Binder design against dinitrogenase iron-molybdenum cofactor

The target is the protein annotated as dinitrogenase iron-molybdenum cofactor, from Candidatus Bathyarchaeota archaeon.

Target sequence: MPSNFCLILHAQSHGRDTLNRKKFRIAVATNEKKELEDNVSEVFGRANTFTIVQIEDGEIQGVKLIENPAATYIHGAGPIVVKELVDLKIDLIIAPQFGPGASTILEQHGVTMIKAEAGTKVREAIQDALTHVHNRS

Starting binder sequence: ESLQERLIKIFKEMPERAIETMLEFFAERNNLDDKELKKIFEEIKNGELSEDQLEYFLEMIDDQ

Folding the sequences together gives this model.
Amino acid sequence: MPSNFCLILHAQSHGRDTLNRKKFRIAVATNEKKELEDNVSEVFGRANTFTIVQIEDGEIQGVKLIENPAATYIHGAGPIVVKELVDLKIDLIIAPQFGPGASTILEQHGVTMIKAEAGTKVREAIQDALTHVHNRS
Amino acid sequence: ESLQERLIKIFKEMPERAIETMLEFFAERNNLDDKELKKIFEEIKNGELSEDQLEYFLEMIDDQ
Repeated sequence: MPSNFCLILHAQSHGRDTLNRKKFRIAVATNEKKELEDNVSEVFGRANTFTIVQIEDGEIQGVKLIENPAATYIHGAGPIVVKELVDLKIDLIIAPQFGPGASTILEQHGVTMIKAEAGTKVREAIQDALTHVHNRS
Repeated sequence: ESLQERLIKIFKEMPERAIETMLEFFAERNNLDDKELKKIFEEIKNGELSEDQLEYFLEMIDDQ
């Protein structure tokens, strides 16, 4: 046990030198500016805000809020949001649904789409998404 | 009303940035260069797009 335990601890200690290996970003379509205390929006392309969460080794390391400039668009909100998510290098997007055009482009750029019920707390939606990603690996 | 007539009407009312963004993704998906993208933009204005192209643009515009 000690040699195997030391190897595990040594690998985790070396994590400071190789910490860049497991960082990713989650975006959540949200209603307000409450960040982790906010709720999942009823829409994707016209969501009022997006809450961006930095994940490192399964833990939340940072939270950022983005106001959606396309929230009031009659047409064309989806492309604007998808472009923003791609430019921000989002790995996972959480929303209640995704249109077919948006879905195609998100898939082509390697963005994982996770559906969460509108009104779900952001904290809960993120925990569910982290479980989903773990099970896929 | 034809799909082309509907698309042209919608484009007149869309923010230019949304149109540009939609076309950039179309060009990326189809490996089009700037010249080819310009040609497609003119084809939209002239109503000469294929049925598949029309459906692509309408789905992107009407995304919820």

Every structure and outcome here is a computed prediction, not a laboratory measurement.

1. The outcome of M60F/I61A/D63E is a predicted gain in binding. On binder helix 4, F60 keeps methionine's contacts with target P79, G101 and I105 and adds A102. In the binder's tail, D63 hydrogen-bonds to the target's G99 backbone, whereas the longer E63 reaches the backbone of G101 and A102. These lie at the start of a helix, where free amide groups typically welcome a carboxylate. A61 gives up contact with target H75 but keeps the backbone hydrogen bond to G76, and binder E13 now bonds to H75. The credit cannot be divided, and all three mutations enter the parent sequence, the best design so far.

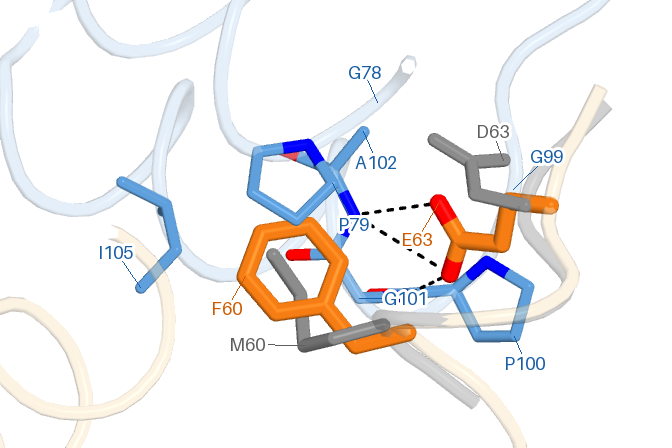
D63E and M60F near target P79, G101, A102 and I105, with old side chains in gray, new ones in orange and target residues in blue. Throughout, dashed lines are the polar contacts of just the one model drawn; the text counts only contacts that most of the models share.

2. In the presence of P15K/M22L/E28Y, predicted binding appears greatly diminished. Binder K15 still meets target Y73, and L22 still meets P79. On helix 2, Y28 lies against target Q108 and H109 but lacks glutamate's hydrogen bond to H109. That lost bond may matter, as may removing a rigid proline from a binder loop. The parent sequence stays.

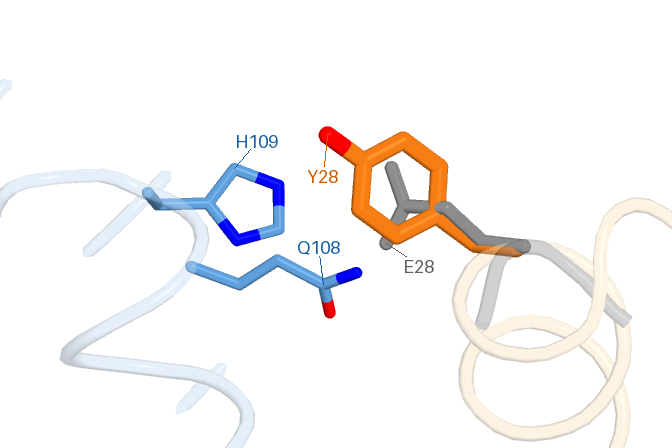
E28Y beside target Q108 and H109, with the old binder laid onto the new pose.

3. With E28D/R29Y/F60W in place, the target is predicted to be engaged far worse than by the parent sequence. The variant cannot be placed reliably, so only the old contacts offer clues. Aspartate may be too short for E28's bond to target H109, and tryptophan too bulky for F60's site between target P79 and I105. Tyrosine replaces an arginine that only grazes target T104 and Q108. None is kept.

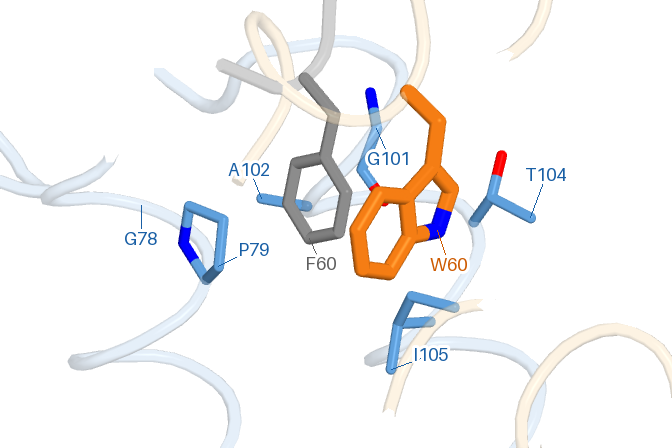
F60W among target P79, G101, A102 and I105, with the variant laid onto the earlier design's pose.

4. For E13F/M14L/F60S, the prediction is that binding worsens sharply, and the binding mode is uncertain. Phenylalanine cannot make the hydrogen bond from binder E13, on helix 1, to target H75. Leucine changes the shape of a loop residue resting on target H75 and G76, while serine removes the ring at 60 and probably leaves a gap. The variant is dropped.

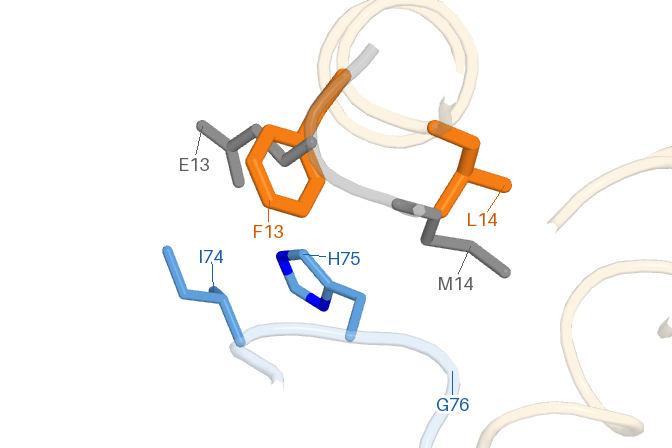
E13F and M14L near target H75 and G76, with the variant laid onto the earlier design's pose.

5. Provided E59D/F60H/E63T is present, the binder's hold is expected to loosen. D59 still touches target P100. Binder H60 gains a hydrogen bond to the target's G101 backbone but loses P79 and A102, suggesting that a polar ring suits this nonpolar patch less well. T63 lies by target R46 and A77, without glutamate's backbone bonds. The parent sequence is unchanged.

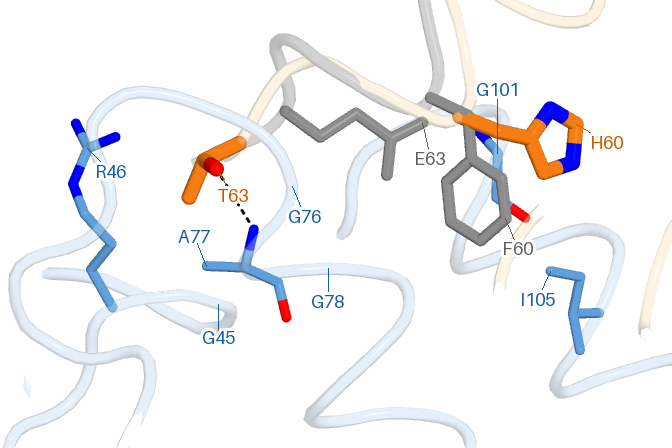
E63T and F60H with target R46, A77, G101 and I105.

6. The outcome of E63Q/Q64D is a predicted loss of binding. Glutamine is about as long as glutamate, yet binder Q63 leaves the target's G101 and A102 backbone and only brushes H75. This suggests that charge helps hold the side chain there. The terminal residue also loses its backbone hydrogen bonds to target G45 and R46, so either mutation could be responsible. Neither is retained.

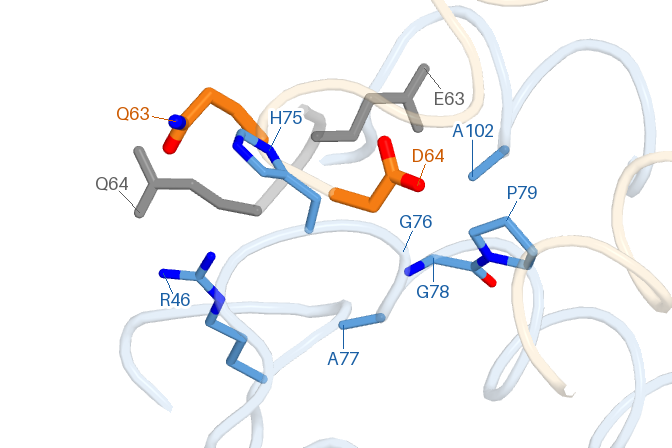
Q64D and E63Q with target R46, H75, G76 and A102.

7. In the presence of F25K/E59A/F60M, computed binding appears much diminished, and no dependable complex emerges. In the parent sequence, F25 on helix 2 covers target V82, K83 and I105. Lysine would bring a charge to this largely hydrophobic surface, next to another lysine. The variant also trims the side chain touching target P100 and removes the ring at 60. It is set aside.

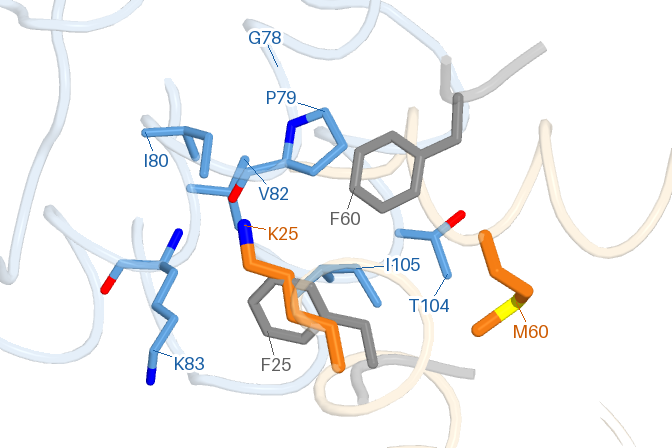
F60M and F25K near target P79, V82, K83 and I105, with the variant laid onto the earlier design's pose.

8. With M14H/A18I/F60V in place, the modelled engagement is far worse than for the parent sequence, and the binder's position is in doubt. Binder A18, on helix 2, sits against target G76 and I80, where isoleucine may not fit. Histidine makes position 14 more polar, and valine probably cannot span the site F60 fills. These remain guesses, and nothing carries forward.

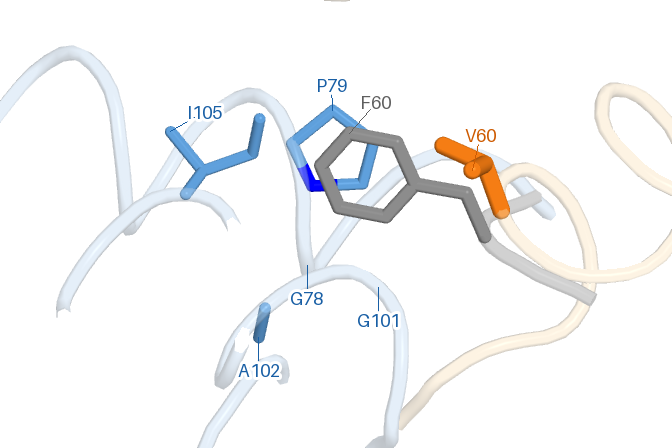
F60V among target P79, G101, A102 and I105.

9. For R29L/K35E, the prediction is that binding improves. Where arginine on helix 2 only skims target T104 and Q108, L29 settles against T104 and I105. Binder F60 also picks up target V82. Position 35, on helix 3, has no lasting target contact as either residue. Extended hydrophobic coverage by leucine is the likelier explanation, though an indirect effect of K35E is not excluded. Both join the parent sequence.

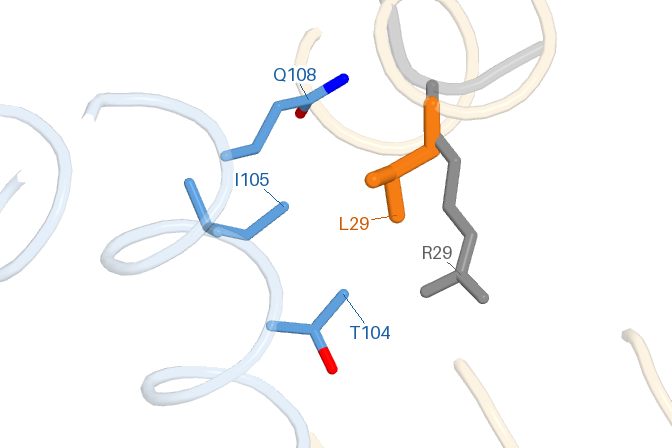
R29L beside target T104, I105 and Q108.

10. Provided I8L/K12D/R17E is present, the binder's hold is expected to stay about the same. Positions 8 and 12, on helix 1, make no persistent target contact before or after. Binder position 17, on helix 2, touches target I80 as either arginine or glutamate, so that contact probably uses the side chain's carbon stem more than its charge. The parent sequence is kept.

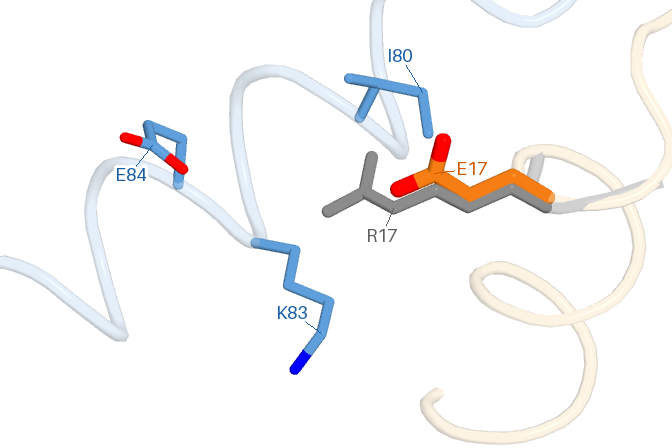
R17E near target I80, K83 and E84.

11. The outcome of E13S/E24D/A61K is a large predicted loss of binding. The short S13 loses the hydrogen bond to target H75, and D24 loses a faint contact with K83. Binder K61 keeps the backbone bond to target G76 and adds contact with H75. Elsewhere, binder R17 gains a salt bridge to target E84, but M14, F60 and Q64 each lose some contact. A disturbed fit around H75 is a plausible cause, and the variant is discarded.

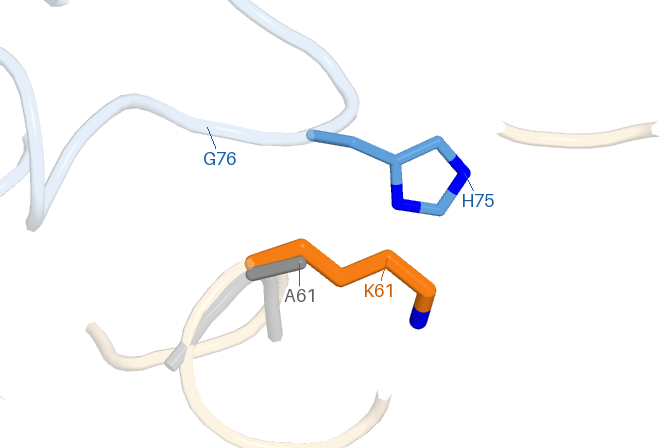
A61K beside target H75 and G76.

12. In the presence of M22Q/E28I/E63D, predicted binding appears strongly diminished. Binder Q22 still meets target P79, but brings a polar amide to a nonpolar ring. I28 cannot hydrogen-bond to target H109. D63 touches G99 and no longer bonds to the target's G101 and A102 backbone, suggesting that this site needs length as well as charge. The parent sequence stands.

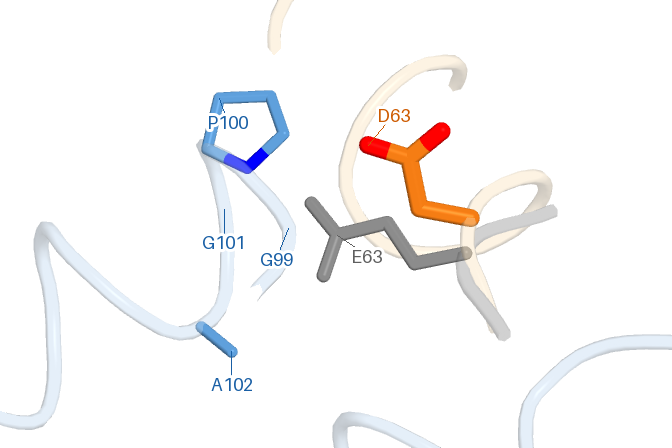
E63D near target G99, P100, G101 and A102.

13. With E24Y/E59D in place, the target is predicted to be engaged about as well as by the parent sequence. Binder Y24 makes fuller contact with target K83, while D59 and E63 draw away from P100. These contacts may be peripheral, or their effects may cancel. The result hints that E59D was not the main problem in variant 5. Neither mutation is adopted.

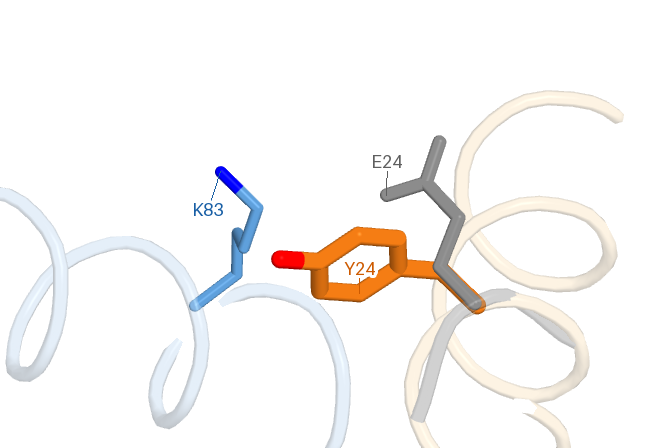
E24Y beside target K83.

14. For L29I/D62Y/E63P, the prediction is that binding worsens. Binder I29 keeps leucine's contacts with target T104 and I105. Y62 touches target H75 without aspartate's hydrogen bond. P63 lies by target R46, having no group to accept bonds from the G101 and A102 backbone, and binder Q64 loses its backbone bonds to G45 and R46. The displaced tail is the likeliest cause, and the parent sequence remains.

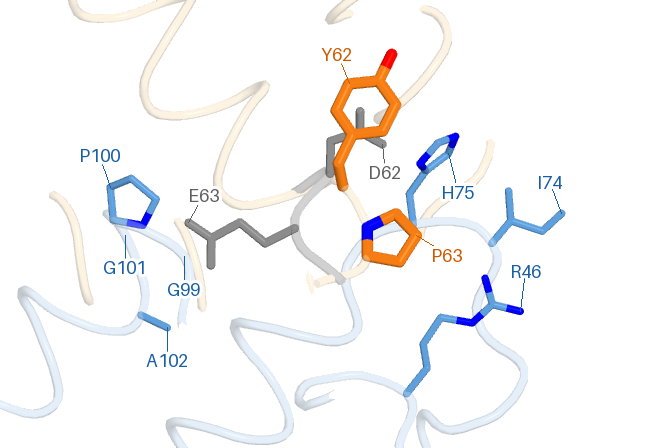
E63P and D62Y with target R46, H75, G101 and A102.

15. Provided P15E/L29M/F60L is present, the binder's hold is expected to loosen. E15 preserves the loop's contact with target Y73, but M29 loses T104 and only grazes I105 and Q108. Binder L60 keeps target P79, G101 and I105 while losing V82 and A102. Both replacements remain hydrophobic, which suggests that shape matters too. The variant goes no further.

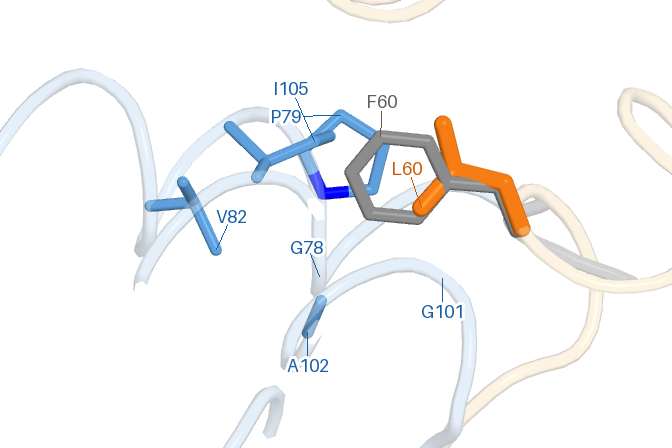
F60L among target P79, V82, G101, A102 and I105.

16. The outcome of R17I/Y56F/D62M is a predicted gain in binding. Binder I17 meets target I80 as arginine does, now as a fully nonpolar partner. On helix 4, F56 comes lightly against target G101, while M62 gives up the hydrogen bond to H75. The contacts do not clearly explain the gain, though having fewer polar groups to strip of water may help. All three enter the parent sequence.

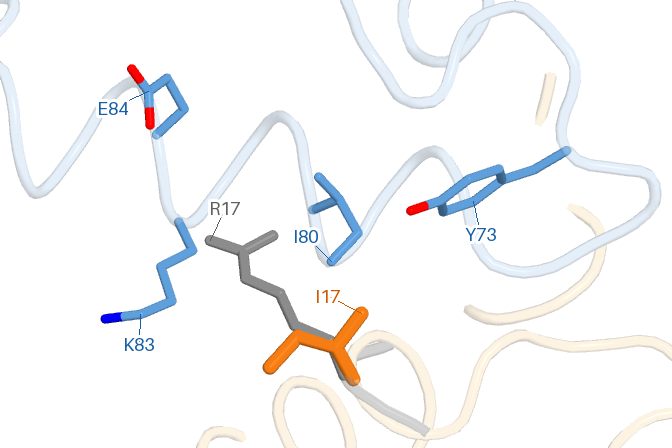
R17I near target Y73, I80, K83 and E84.

17. In the presence of I10F/F60M, computed binding appears greatly diminished. F10, on helix 1, touches target H75 as isoleucine does. Binder M60 keeps target P79, G101 and I105 but loses G78, V82 and A102, and E63 loses its bond to the G101 backbone. Poorer filling at 60 fits the other replacements there, although crowding by F10 could contribute. Neither is kept.

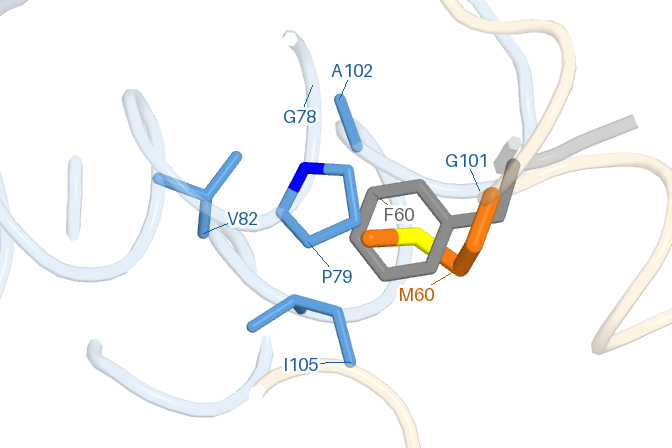
F60M among target G78, P79, V82, G101, A102 and I105.

The best design overall is variant 16, which carries R17I/R29L/K35E/Y56F/M60F/I61A/D62M/D63E. It is predicted to bind far better than the starting design, with a confidently modelled interface.

Final binder sequence: ESLQERLIKIFKEMPEIAIETMLEFFAELNNLDDEELKKIFEEIKNGELSEDQLEFFLEFAMEQ

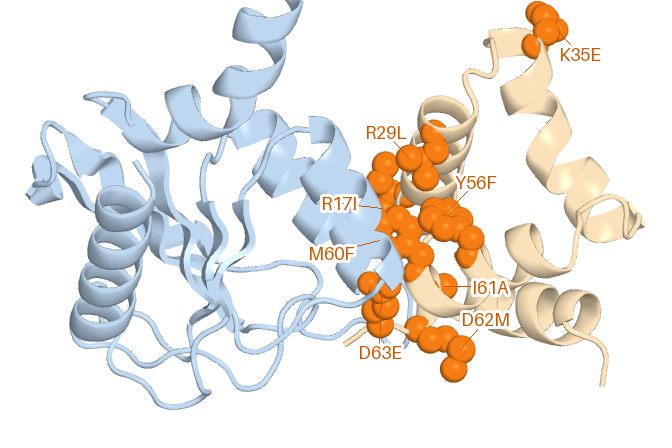
The whole final complex, with the target in pale blue, the binder in pale orange and side chains that differ from the start as orange spheres.

The predictions favor a binder that covers the hydrophobic surface around target P79, V82 and I105 and anchors itself with hydrogen bonds at the edges. Because mutations are always combined, each single-position preference is an inference. Phenylalanine at binder position 60 looks central, since every variant with a smaller, larger or more polar residue there fares worse. Binder F25, M22 and L29 extend the nonpolar cover, with the small A18 against target G76 and I80. Position 17 tolerates several side chains beside I80.

Among polar contacts, the predictions favor glutamate at binder position 63, with the charge and reach to meet the target's G101 and A102 backbone. They also favor keeping E13 for target H75 and E28 for H109, along with the backbone bonds from A61 to G76 and from Q64 to the target loop at F44, G45 and R46. The hydrogen bond from binder position 62 appears dispensable. The changes to avoid are shortening or neutralizing the three anchoring glutamates, putting polar or charged groups on the hydrophobic surface, and adding bulk at binder positions 18 and 61, close to target G76.